The target is the acyl carrier protein from Chryseobacterium.

Target sequence: MKIEEIKTRLEAEGYSVMLLKDASLTVGQDDGYDKELGLKMLKNAFGVELKSDLIVADYAIGQIPIEKEFKTIEEFLKFVRQVFPLEG

Starting minibinder sequence: SRQVREFRRKGLAILAQLRGLVDAGESKEALERYFSAFIRLLRLNGAEDYADEGERLLQEFLEDPGLAAAIYEKFVAIFYAVEARLKRQAQ

Every structure and binding effect described here was computed, and none was measured.

## Design 1: Gln17Arg

We begin in the binder's first helix, where Gln17 rested against the target's Leu42. Applied to this binder, Gln17Arg was predicted to be highly detrimental to binding. No reliable bound arrangement emerged, so we can only infer that a longer, charged side chain fitted poorly here. The starting design remained the current lead.

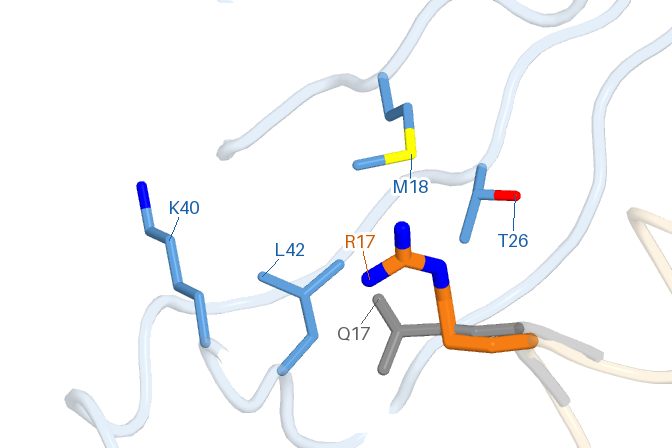
Gln17Arg, with the old side chain in gray, the new one in orange, and target residues Met18, Thr26, Lys40 and Leu42 in blue. Here and below, any dashes link polar atoms that lie close in one sampled model; some don't hold up in repeat predictions, and the text doesn't count them.

## Design 2: Ile14Val

About a turn earlier, the binder's Ile14 only grazed the target's Leu37, Leu39 and Met41. Under Ile14Val, the predicted affinity moved sharply upward, and this design became the current lead.

Valine settled against Met41, while binder residues Gln17 and Arg33 gained hydrogen bonds to the target backbone at Lys40 and Gly38, respectively. Valine keeps isoleucine's branched, hydrophobic character with one carbon fewer, which may have let the helix seat more snugly.

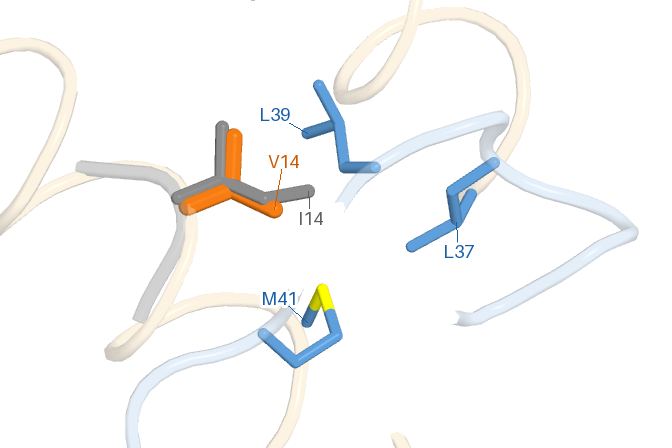
Ile14Val beside target residues Leu37, Leu39 and Met41.

## Design 3: Ala24Gly

At the end of the first helix, the binder's Ala24 lay against the target's Leu20 and Asp22. Introducing Ala24Gly greatly lowered the computed affinity, and the edit was dropped. Glycine made a backbone-to-backbone hydrogen bond with Asp22, but the packing was gone. Alanine's methyl group probably filled a useful space, and glycine's flexibility may also have loosened the helix.

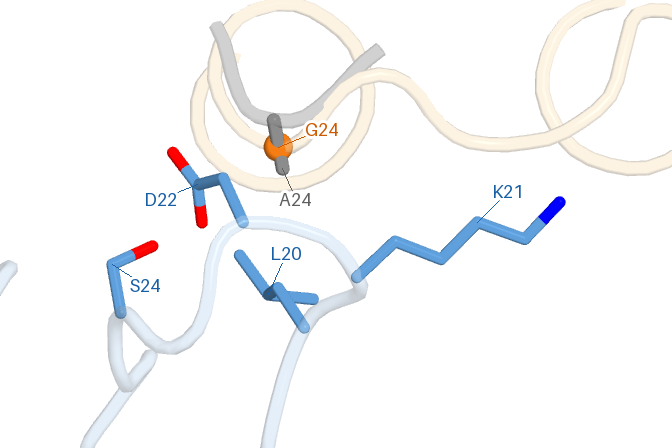
Ala24Gly with target residues Leu20, Lys21, Asp22 and Ser24.

## Design 4: Lys10His/Ala24Trp

Next came a pair of first-helix edits. The binder's Lys10 formed a salt bridge with the target's Asp34 and leaned on Met41, while Ala24 met the target's Leu20 and Asp22. Following Lys10His/Ala24Trp, the modelled complex was far less stable, and the current lead stood.

The binder could not be placed with confidence. A shorter, mostly neutral histidine might have lost the salt bridge, and tryptophan might have crowded the target, but we cannot separate their effects.

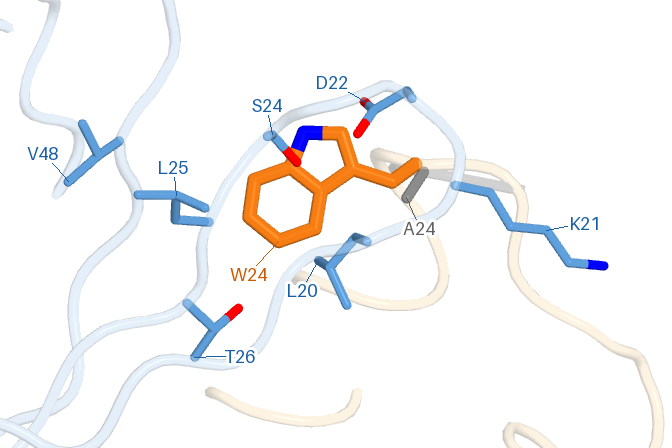
Ala24Trp laid onto the earlier design's pose, near target residues including Leu20, Asp22 and Val48.

## Design 5: Arg40Tyr

Over in the second helix, the current lead's Arg40 lay along the target's Leu37. With Arg40Tyr, the predicted complex seemed much more loosely bound, so arginine stayed. Tyrosine touched both Glu36 and Leu37 of the target, so packing alone did not explain the loss. Perhaps a flexible, positive side chain better suited the neighborhood of acidic Glu36.

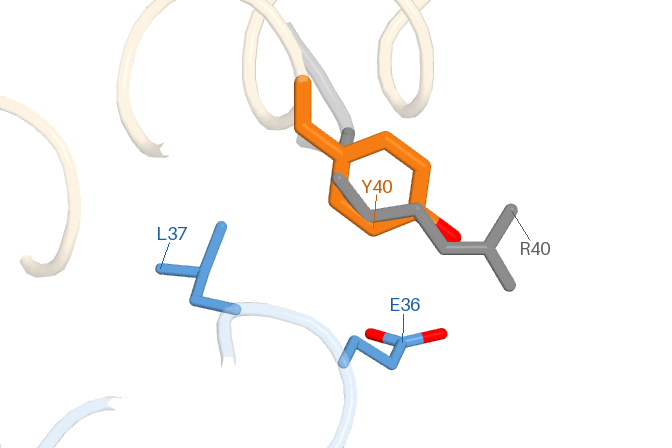
Arg40Tyr beside target residues Glu36 and Leu37.

## Design 6: Glu26Asp

In the loop between the first two helices, the binder's Glu26 rested on the target's Lys21 and hydrogen-bonded to its backbone. In the calculations, Glu26Asp appeared to compromise binding severely, and it was set aside. Aspartate still touched Lys21, but without the hydrogen bond. Since the charge was unchanged, the likely issue was reach: aspartate is one methylene shorter.

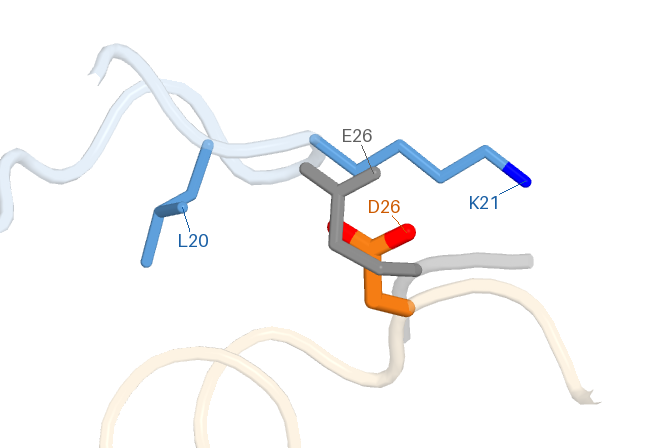
Glu26Asp next to target residues Leu20 and Lys21.

## Design 7: Ala37Val

The binder's Ala37, in the second helix, sat against the target's Leu39. Ala37Val was predicted to be very harmful to binding, and alanine was retained. There was no trustworthy complex to inspect. Valine's extra methyl groups plausibly lacked room where this helix approached the target strand.

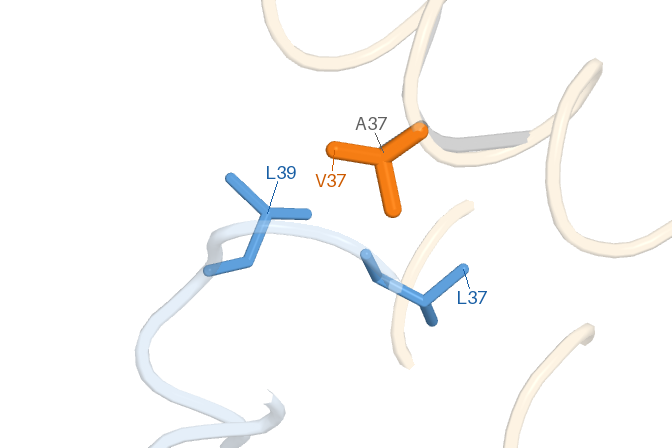
Ala37Val laid onto the earlier design's pose, with target residues Leu37 and Leu39.

## Design 8: Val14Tyr/Ala24Asn

Back in the first helix, the binder's Val14 contacted the target's Met41, and Ala24 contacted the target's Leu20 and Asp22. Under Val14Tyr/Ala24Asn, the computed affinity fell steeply, and neither edit was kept. The prediction settled on no convincing placement. Both edits put larger, more polar side chains at packing sites, so either or both could have disturbed the fit.

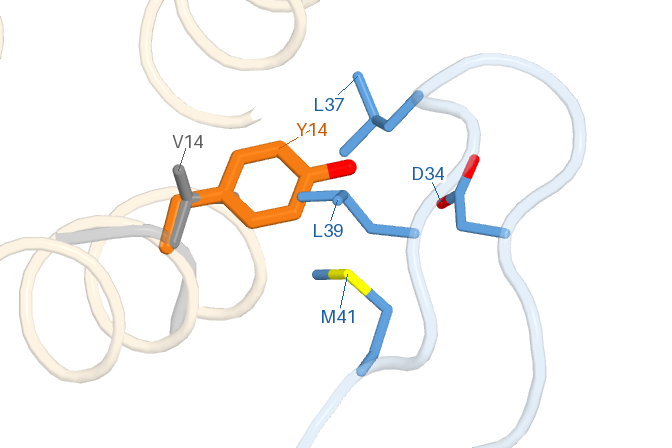
Val14Tyr laid onto the earlier design's pose, among target residues Asp34, Leu37, Leu39 and Met41.

## Design 9: Ala13Ser

The binder's Ala13, also in the first helix, made only glancing contact with the target's Met41 and Leu42. Introducing Ala13Ser raised the predicted affinity, giving a new current lead that also carried Ile14Val.

Serine nestled against Met41 and hydrogen-bonded to the backbone of Leu42. Nearby, the binder's Arg9 gained packing against the target's Asp31, and Val14 shifted from the target's Met41 to Leu39. A small hydroxyl-bearing side chain probably suited this spot because it could engage the strand's backbone with little added bulk.

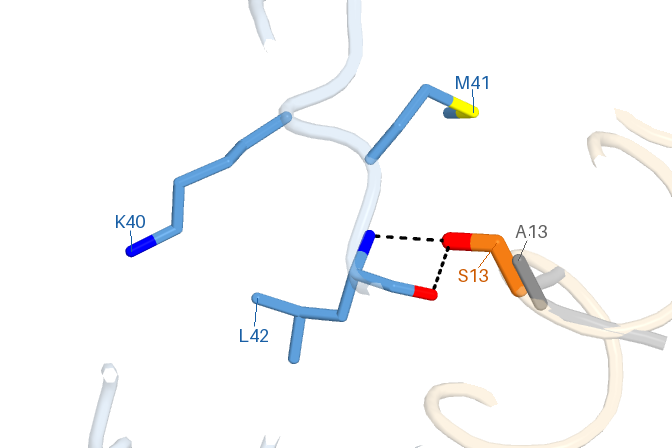
Ala13Ser alongside target residues Lys40, Met41 and Leu42.

## Design 10: Tyr80Leu

In the fourth helix, the binder's Tyr80 leaned on Gln63 in a target loop. Following Tyr80Leu, the modelled complex was about equally stable, and the current lead kept its tyrosine. Leucine scarcely reached Gln63, which suggested that the aromatic ring's contact contributed little.

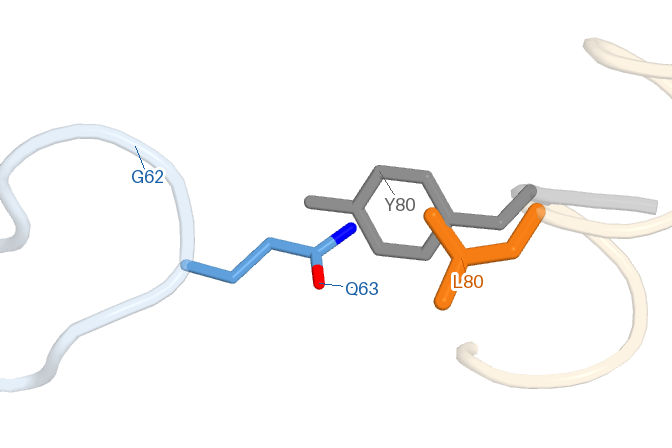
Tyr80Leu near target residues Gly62 and Gln63.

## Design 11: Arg33Leu

From the second helix, the binder's Arg33 hydrogen-bonded to the backbone of the target's Gly38 and lay across Leu39. With Arg33Leu, the predicted complex seemed about as tightly bound, and the edit was not adopted.

Leucine kept the Leu39 contact but lost the hydrogen bond, and a salt bridge from the binder's Arg19 to the target's Asp58 also disappeared. Covering Leu39 may have been the more useful job at this position.

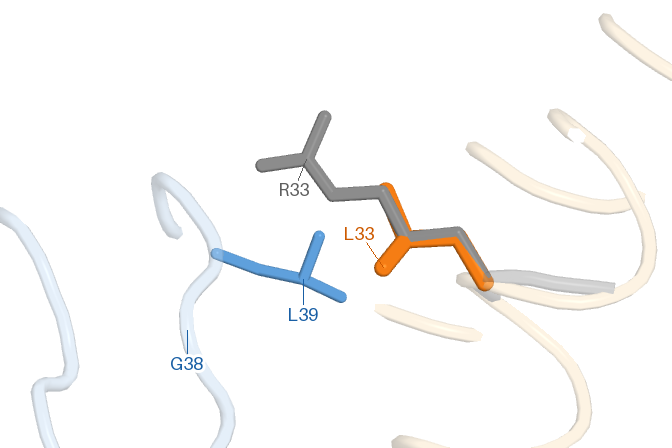
Arg33Leu with target residues Gly38 and Leu39.

## Design 12: Asp23Lys/Leu31Gln

The binder's Asp23, in the first helix, sat close to the target's similarly charged Asp58. Leu31, in the binder's second helix, had no persistent target contact. In the calculations, Asp23Lys/Leu31Gln appeared to boost binding, and both edits joined the current lead.

Lys23 formed a salt bridge with Asp58, while Gln31 found no regular partner on the target. Turning repulsion into attraction is a plausible explanation, although neither edit was tried alone and the gain belongs to the pair.

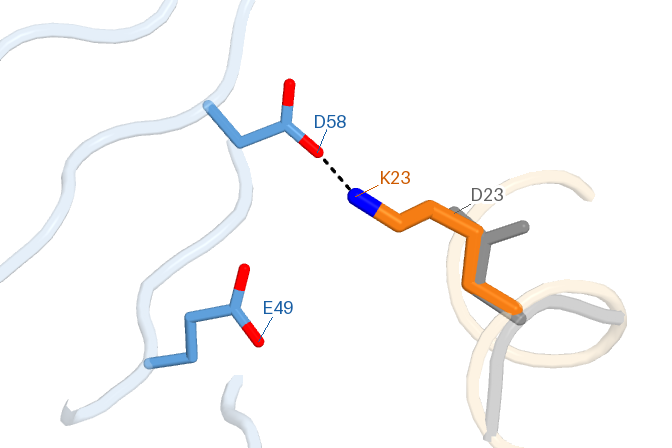
Asp23Lys with target residues Glu49 and Asp58.

## Design 13: Lys10Asn

In the current lead's first helix, Lys10 formed a salt bridge with the target's Asp34 and touched Leu37 and Met41. Applied to this binder, Lys10Asn was predicted to be roughly neutral for binding, so lysine remained.

Asparagine retained only the Met41 contact. The binder's Ser13 and Leu41 also lost their packing against the target's Met41 and Leu37, respectively. However, the binder's Arg40 gained a salt bridge with the target's Glu36, and Tyr80 came against the target's Gly62. These gains may have offset the losses.

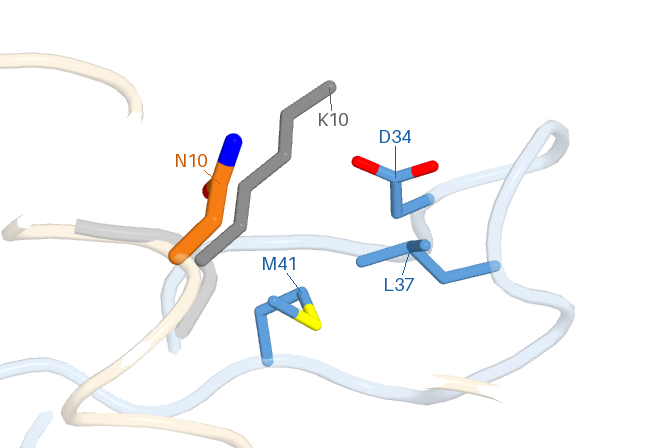
Lys10Asn among target residues Asp34, Leu37 and Met41.

## Design 14: Val14Lys/Arg40Val

This pair spanned the first two helices. The binder's Val14 rested on the target's Leu39, while Arg40 touched the target's Leu37 and hydrogen-bonded to the backbone of Glu36. Under Val14Lys/Arg40Val, the expected affinity moved downward, and the current lead was unchanged.

Lys14 lay against Leu37 and Leu39 and formed a salt bridge with the target's Asp34. The binder's Lys10 gave up Asp34 and Leu37, pairing with Glu36 instead. Val40 kept the Leu37 contact without the hydrogen bond. Elsewhere, the binder's Leu44 left Glu36, and its Arg9 reached the target's Met41. Competition between the lysines or the loss of arginine's reach could each have contributed.

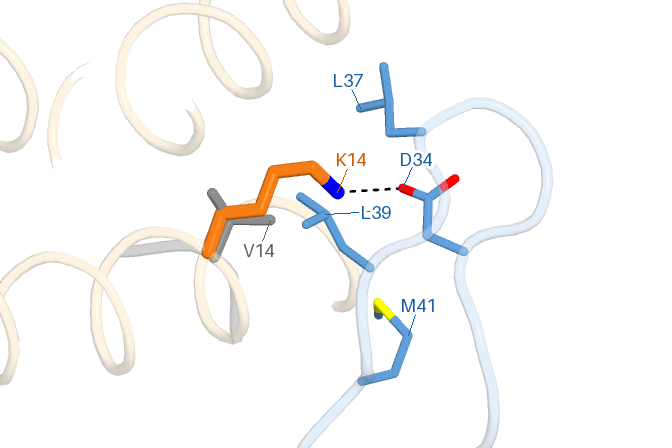
Val14Lys among target residues Asp34, Leu37, Leu39 and Met41.

## Design 15: Leu21His/Gly66Glu

The binder's Leu21, in the first helix, just brushed the target's Leu20, and its Gly66, in the fourth, made no lasting target contact. Introducing Leu21His/Gly66Glu kept the predicted affinity about level, and the pair was not carried forward. Histidine skimmed the target's Met18 and Leu20, and glutamate found no stable contact. Both positions were probably too peripheral to matter much.

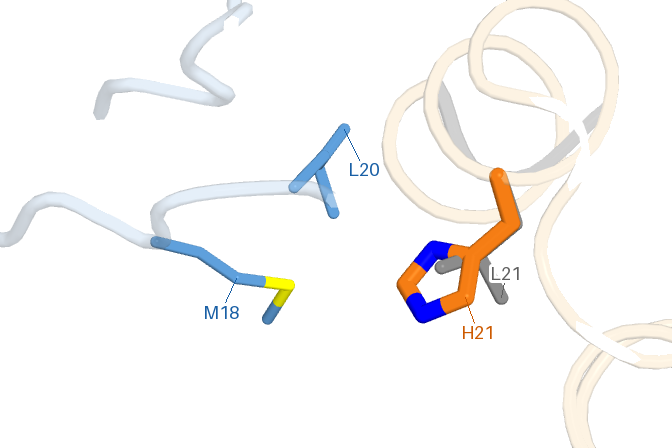
Leu21His near target residues Met18 and Leu20.

## Design 16: Leu21Ala

The same binder leucine, with its faint contact to the target's Leu20, was then shortened to alanine. Following Leu21Ala, the computed complex was about as stable as before, and leucine stayed. Alanine also brushed Leu20, supporting the idea that side-chain size counted for little here.

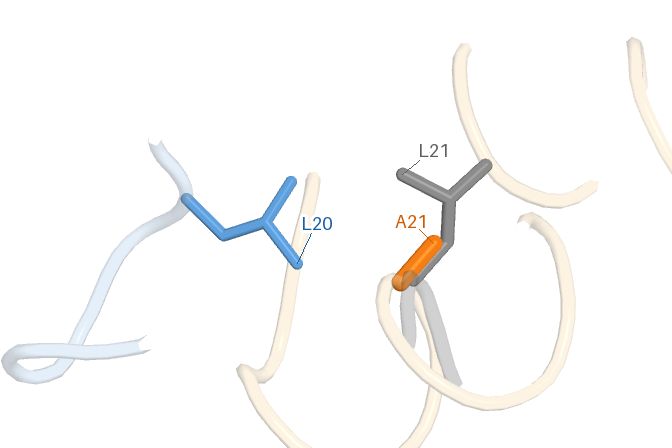
Leu21Ala beside target residue Leu20.

## Design 17: Arg33Glu/Arg56Glu

Here two binder charges were reversed. Arg33 touched the target's Leu39 and hydrogen-bonded to the backbone of Gly38, while Arg56, in the binder's third helix, had no consistent target partner. With Arg33Glu/Arg56Glu, the modelled complex seemed about as tightly bound, and the current lead held.

Glu33 lost the hydrogen bond but still covered Leu39, and Glu56 remained unengaged. The binder's Arg40 gained a hydrogen bond to the backbone of the target's Leu37. Together with Arg33Leu, this suggested that position 33 did not need a positive charge.

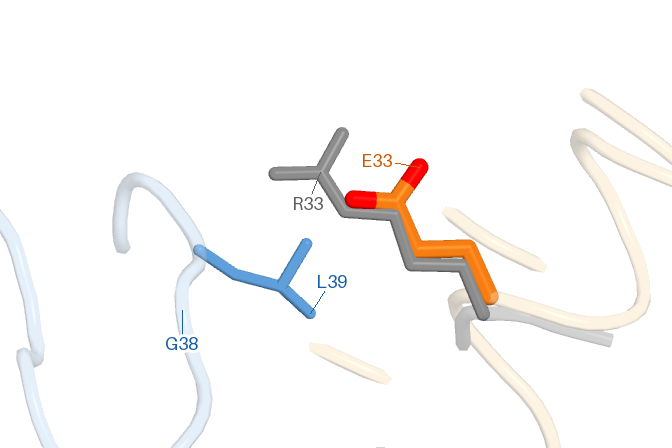
Arg33Glu with target residues Gly38 and Leu39.

## The overall picture

The best of the series was design 12, which carried Ala13Ser/Ile14Val/Asp23Lys/Leu31Gln. Its interface was confidently modelled, and it was predicted to bind far better than the starting design.

Final sequence: SRQVREFRRKGLSVLAQLRGLVKAGESKEAQERYFSAFIRLLRLNGAEDYADEGERLLQEFLEDPGLAAAIYEKFVAIFYAVEARLKRQAQ

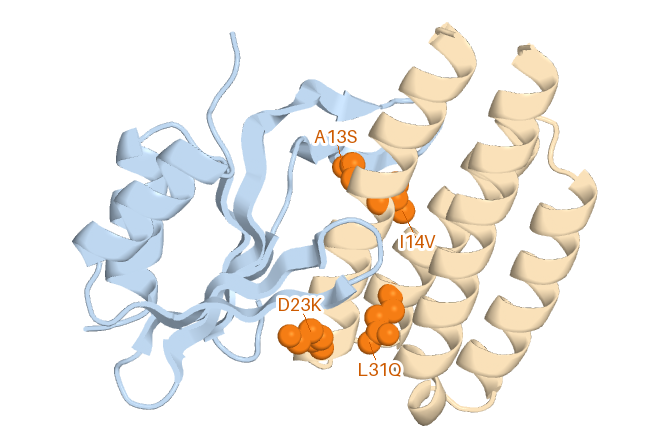
The whole final complex, with the target in pale blue, the binder in pale orange, and side chains that differ from the start as orange spheres.

So what does this target want? The predictions favored two binder helices fitted closely over the target's hydrophobic Leu37, Leu39, Met41 and Leu42. On the binder, that meant compact side chains, valine at 14 and alanine at 37, with Tyr34 and Leu41 packing alongside. Alanine at 24 suited the target's Leu20 and Asp22.

Around this packing, the predictions favored polar binder residues able to reach the target backbone: serine at 13, glutamine at 17, glutamate at 26 and arginine at 40. The binder's positive Arg9, Lys10, Arg19 and Lys23 faced the target's Asp31, Asp34 and Asp58, although asparagine could replace Lys10, and Lys23 was only introduced together with Gln31. Binder positions 21, 33 and 80 tolerated the replacements tried.

The predictions argued against arginine at 17, glycine at 24, aspartate at 26, valine at 37 and tyrosine at 40. Larger side chains at 14 and 24 also looked risky, though apart from isoleucine at 14, that evidence came from paired edits.